User: A leucine on a loop near the end of my target, an acyl-CoA thioesterase from Bacteroidia, is contacted by two helices of a minibinder at once. How do binder mutations affect this site?

Target: MRKRKSLMDKAALVSRTNVRIRFSETDAMGIVWHGNYARFFEDGREAFGHEFGLDYMSVRNEGYTIPVVEMTCSYRKSLTFGEEITVVTGLVPCEAAKIQFEYAIYRASDNELMASGSTVQVFLDLEGQLQLVCPGFYQQWKRKWNII

Starting binder: QDFRERRRFYLILIDLLEDPMRNGSPSEAIRALEELLARVRPEGDPEAVRLVEQALEQLKRLAQ

Backbone model:
């Protein structure tokens, strides 16, 4: 099976956060169930949003929601209960009306790369209508951070 | 809402329109959506048809 190439090297902004793996995120053998990696990516997006001013509430206050429409995850090595991870979240710039994130999950104890992935979000207004062009607030946000 | 078909189709629309909208060509964007609509109608998915029609309305308003 062909590995997806990460776009993290193209990220314009990067955030890092530490997360401790909870017992509820593991199976009977203490190994993280693959579905919980989406939660780790969400933790990364939340930290990114708070650091750079692109959190869900800030976007909603501008009149939009940003649902995830695509996610990928490559599982390299198993994580277990009680470990701490560093979630690295990078925004890859694009001109389309979407937000592209790349993720890298490192085991905090030895900095081993444990998993990687990506998400794509689109903009809906509060009536649920898809936005075909980047909202003005998002263009201003990209200028603020020298992405455009 | 978060229906599987709606989310995937949103991305298809965004990616389809990336180049025409960047180039400032609303007429190319409208033609691309009209072509997509012609391919979608025979599949018997009325929600997909409605989403493309909404996108066309949005583009026509932006072109005004």

Model: That leucine is the target's Leu132. The structures are computed, not measured, and so is each mutation's effect, which comes from comparing modelled interfaces.

The binder's first helix runs from the target's Val68 and Val69, past Leu130 and Leu132, to the loop spanning Glu95 to Lys98. Its third helix meets Leu130 and Leu132 too. Each variant is compared with the baseline, the best design so far.

User: What do R7Q and D15N do together?

Model: They leave predicted binding about the same. In the first helix, Gln7 still touches the target's Val69 but lacks arginine's hydrogen bond to the Val68 backbone. Asn15 replaces a salt bridge to the target's Lys98 with a hydrogen bond, while the binder's Glu18 picks up a salt bridge to that lysine, perhaps compensating. The baseline stays.

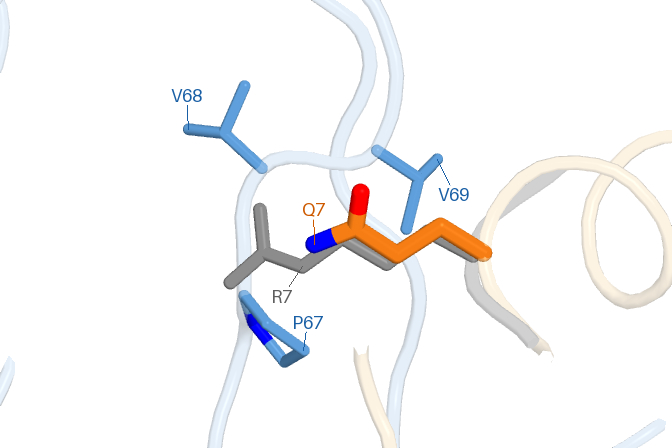
R7Q near the target's Pro67, Val68 and Val69, with the old side chain gray, the new one orange and target residues blue. Here and below, any dashes link polar atoms that lie close in one sampled model; a bond that most other predictions lack is treated as absent in the text.

User: And I14V with R31Q?

Model: This variant scores level with the baseline and is not kept. Ile14, midway along the first helix, lies against the target's Ala97, Lys98, Leu130 and Leu132. The shorter valine gives up Leu132 and adds Ala96, and the binder's Gln58 also stops resting against Leu132. Position 31, in the second helix, has no lasting target contact either way.

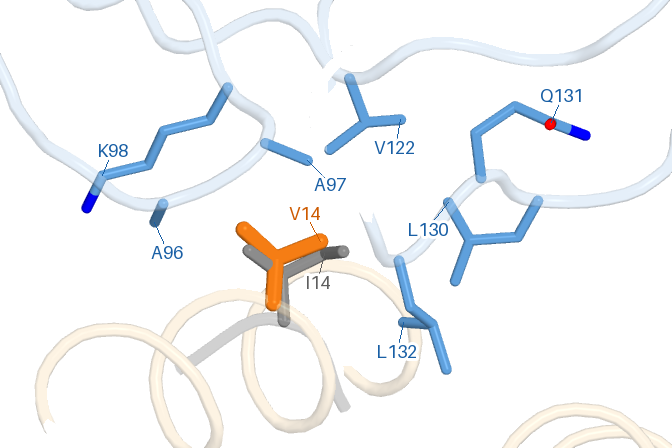
I14V among the target's Ala96, Ala97, Lys98, Leu130 and Leu132.

User: What about D2I with L13W?

Model: The pair is predicted to weaken binding and is dropped. Asp2, in the binder's opening loop, has no steady contact, whereas Leu13 in the first helix leans on the target's Leu130. The variant cannot be placed reliably. Tryptophan may be too bulky there, but neither mutation is tested alone.

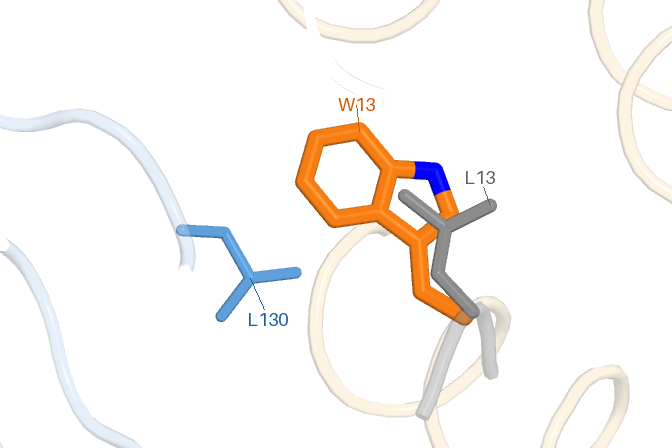
L13W beside the target's Leu130.

User: D15K reverses a charge. What follows?

Model: Predicted binding hardly moves. Position 15 switches its salt bridge from the target's Lys98 to Glu70, and the binder's Glu18 takes over Lys98. The binder's Phe3 and Tyr10 gain contacts with the target's Pro67 and Val69 respectively, while Ile14 loses Leu132. Having both charges within reach probably makes this position tolerant. The baseline keeps Asp15.

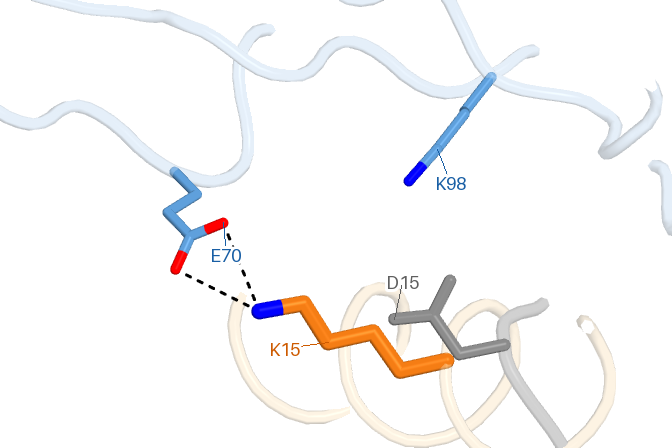
D15K with the target's Glu70 and Lys98.

User: And I14E?

Model: It brings a large predicted loss and is discarded. Isoleucine's contacts with the target's Ala97, Lys98, Leu130 and Leu132 give way to an uncertain binding arrangement. Despite the nearby lysine, this patch is mostly nonpolar, and the likely cost is stripping water from a charged carboxylate.

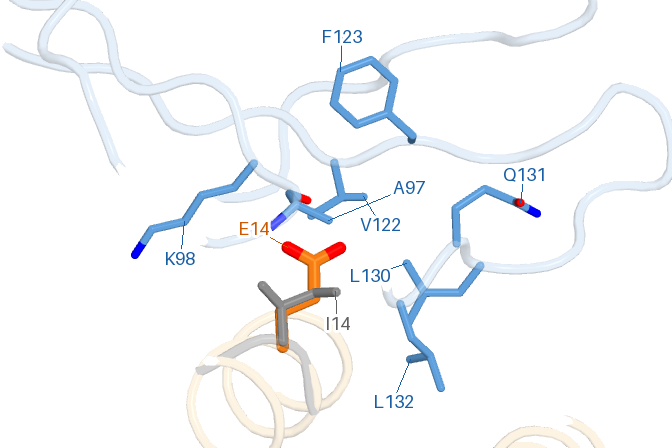
I14E laid onto the earlier design's pose, near the target's Ala97, Lys98, Val122, Leu130 and Leu132.

User: How does E18I fare?

Model: It scores below the baseline, so Glu18 stays. That glutamate, late in the first helix, rests against the target's Ala96, and with isoleucine there is no dependable placement. A branched, nonpolar side chain may suit this loop poorly, since it cannot hydrogen-bond or pair with Lys98 as glutamate does in some variants.

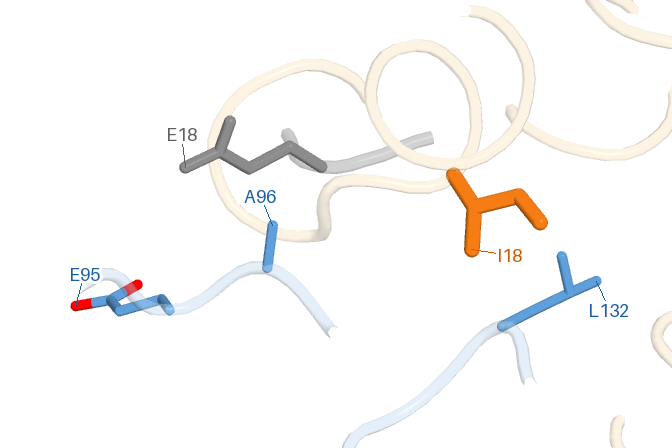
E18I laid onto the earlier design's pose, beside the target's Glu95, Ala96 and Leu132.

User: What does I14V do alone?

Model: It makes no clear difference to predicted binding. Valine again trades the target's Leu132 for Ala96 while holding Ala97, Lys98 and Leu130, and the binder's Glu18 adds a contact with Glu95. Either branched hydrophobic residue seems to serve. The baseline is unchanged.

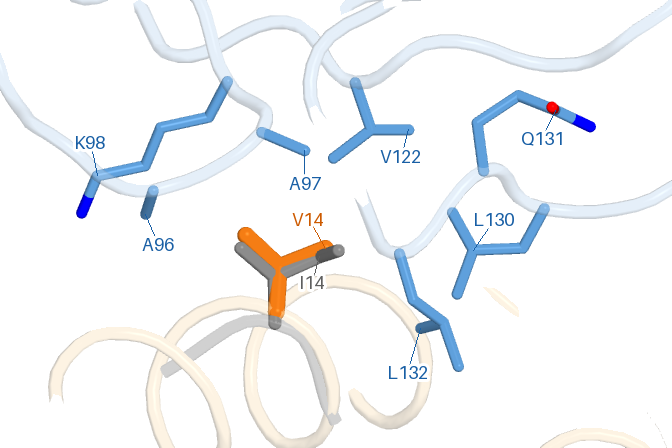
I14V near the target's Ala96, Ala97, Lys98, Leu130 and Leu132.

User: And Y10W together with I14V?

Model: This is a predicted gain, and both mutations enter the baseline. Tyr10, in the first helix, touches the target's Val122, Leu124 and Leu130; tryptophan keeps just the leucines. Val14 behaves as before. Since I14V alone is neutral, the gain points to Trp10, at least alongside valine. Its broader ring may cover the leucines better, though no added contact shows this.

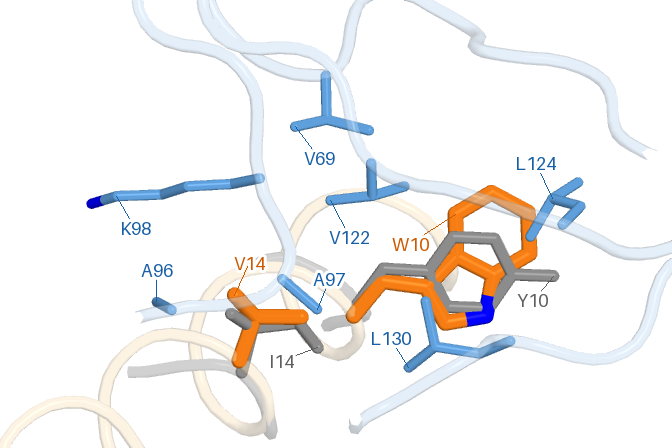
Y10W and I14V against the target's Ala96, Ala97, Lys98, Val122, Leu124 and Leu130.

User: What happens with R7K?

Model: The prediction is essentially unchanged, and Arg7 stays. Lysine preserves both the hydrogen bond to the target's Val68 backbone and the contact with Val69. Like arginine, it offers a long nonpolar stem ending in a hydrogen-bond donor.

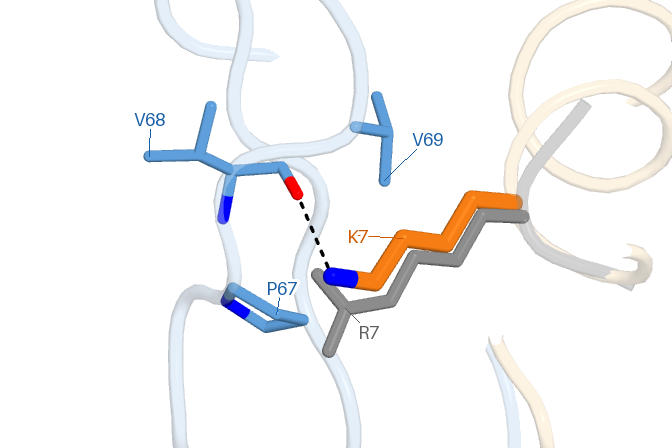
R7K beside the target's Pro67, Val68 and Val69.

User: How about L11M with E18N?

Model: Together they are predicted to diminish binding sharply, and neither is kept. Leu11, in the first helix, sits against the target's Val69 and Glu70, and Glu18 against Ala96; the variant's position is unresolved. Methionine is more flexible than leucine, and asparagine is shorter than glutamate and uncharged. The earlier E18I loss makes position 18 a suspect, but either could contribute.

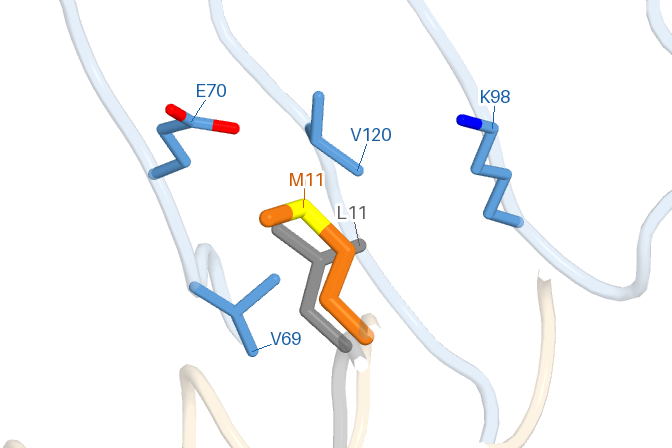
L11M near the target's Val69, Glu70, Lys98 and Val120.

User: And L51I?

Model: It scores about even with the baseline, which keeps Leu51. Neither side chain at this third-helix position makes sustained contact with the target. The binder's Trp10 picks up the target's Val122, without evident benefit.

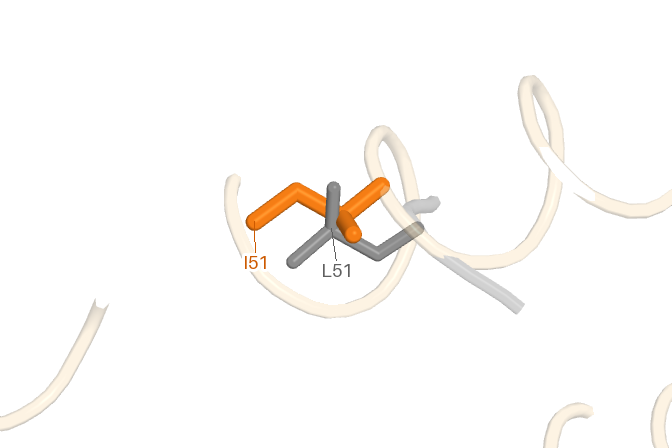
L51I, with no target residue close enough to be drawn.

User: What do L17W and M21N do?

Model: The result is a predicted loss, so both are set aside. In the baseline, Leu17 meets the target's Leu132 and Met21 meets Val133, while the variant has no trustworthy docking arrangement. Tryptophan could crowd Leu132, or polar asparagine could remove useful hydrophobic contact; their effects cannot be separated.

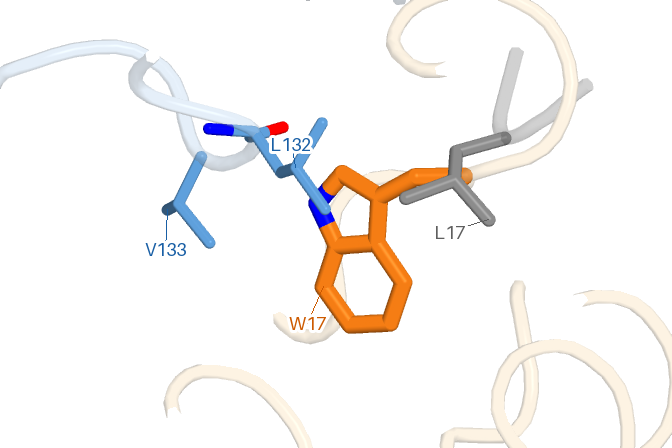
L17W beside the target's Leu132 and Val133.

User: And V14D with L17V?

Model: This variant scores far below the baseline and is not adopted. Val14 contacts the target's Ala96, Ala97, Lys98 and Leu130, and Leu17 contacts Leu132, but the mutated binder cannot be positioned with any certainty. Aspartate plausibly repeats the buried-charge problem of I14E, although shortening residue 17 may also matter.

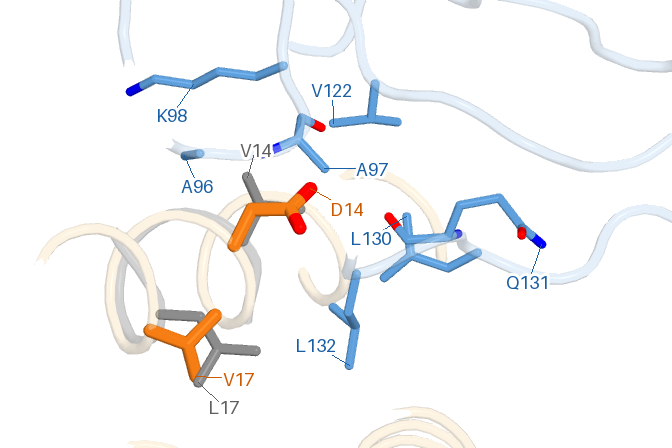
V14D and L17V laid onto the earlier design's pose, near the target's Ala96, Ala97, Lys98, Leu130 and Leu132.

User: What is the effect of A55G?

Model: It is predicted to strengthen binding greatly, and it joins the baseline. Ala55, in the third helix, presses against the target's Leu132, whereas glycine only grazes it. The binder's Leu13 now reaches Leu132, and Glu18 gains a contact with the target's Cys94 and a hydrogen bond to the Ala96 backbone. Glycine usually destabilizes helices, but removing the methyl group may let Leu132 settle deeper and the first helix fit more closely.

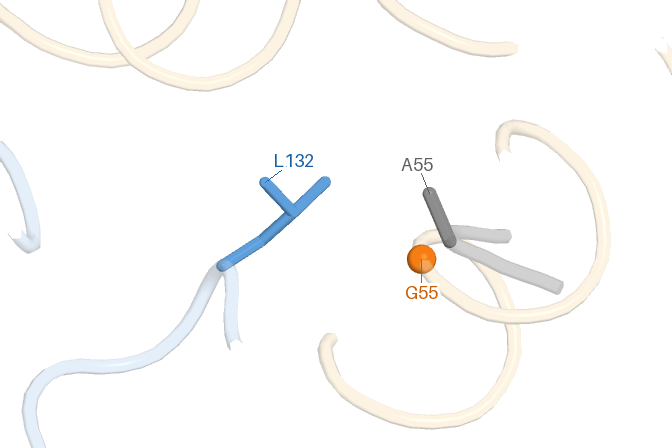
A55G next to the target's Leu132.

User: What about R7M with R22Y?

Model: They produce a steep predicted loss, so both arginines remain. Arg7 bonds to the target's Val68 backbone and touches Val69, while Arg22, at the far end of the first helix, lies against Glu95. The variant yields no reliable placement. Methionine cannot donate that hydrogen bond, but the variant with Gln7 also lacks it and scores level. Losing the positive charge near Glu95 may therefore matter, though neither mutation is isolated.

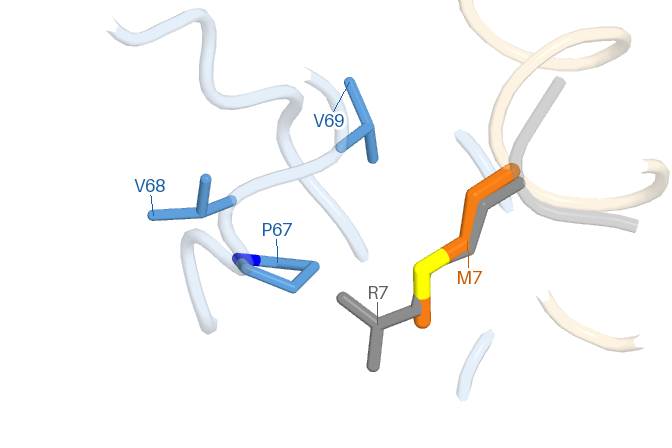
R7M near the target's Pro67, Val68 and Val69.

User: And L51V?

Model: It is predicted to boost binding and becomes the baseline. Leu51 now only brushes the target's Leu130, while the shorter valine makes firm contact with it. A compact side chain may let the third helix approach more closely. The neutral L51I variant still had Ala55, so the benefit could depend on Gly55 as well as on valine's size.

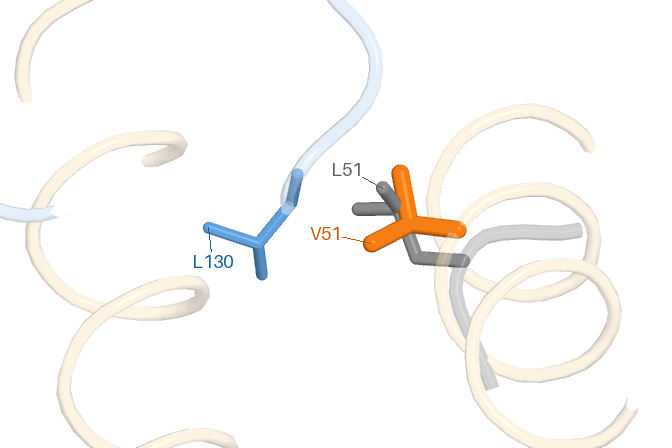
L51V beside the target's Leu130.

User: Which design comes out best overall?

Model: The one carrying Y10W, I14V, L51V and A55G. It scores far above the start, and its interface is predicted with confidence.

Final binder: QDFRERRRFWLILVDLLEDPMRNGSPSEAIRALEELLARVRPEGDPEAVRVVEQGLEQLKRLAQ

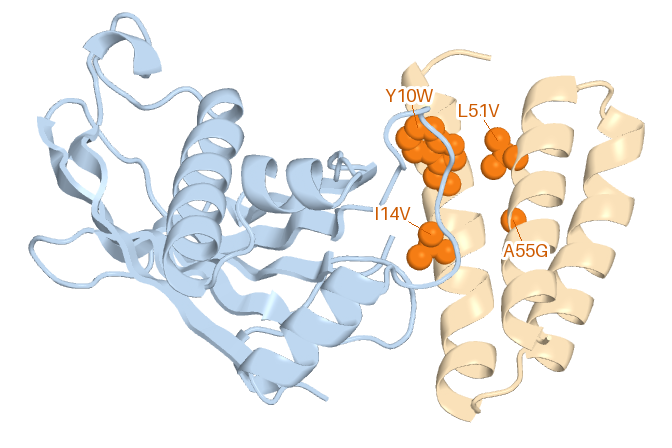
The whole final complex, with the target pale blue, the binder pale orange and side chains that differ from the start as orange spheres.

User: So what does this target want from a binder?

Model: The predictions favor a close hydrophobic fit around the target's Leu130 and Leu132. The binder's Trp10 covers Leu124 and Leu130, Leu13 spans Leu130 and Leu132, and Leu17 and Leu33 adjoin Leu132. On the third helix, smaller residues are favored: glycine at 55 and, with it, valine at 51. Gln58 hydrogen-bonds to the backbone of both central leucines.

Binder position 14 suits valine or isoleucine against the target's Ala97 and Lys98, and Leu11 supplies nonpolar contact with Val69. Glutamate is favored at 18, where it bonds to the backbone of the target's Glu95 and Ala96. Position 7 accepts arginine or lysine, and 15 tolerates either charge.

The predictions argue against acidic residues at 14 and isoleucine at 18. Tryptophan at 13 or 17, and replacing Leu11, Met21 or Arg22, also call for caution, though those predicted losses all come from paired mutations.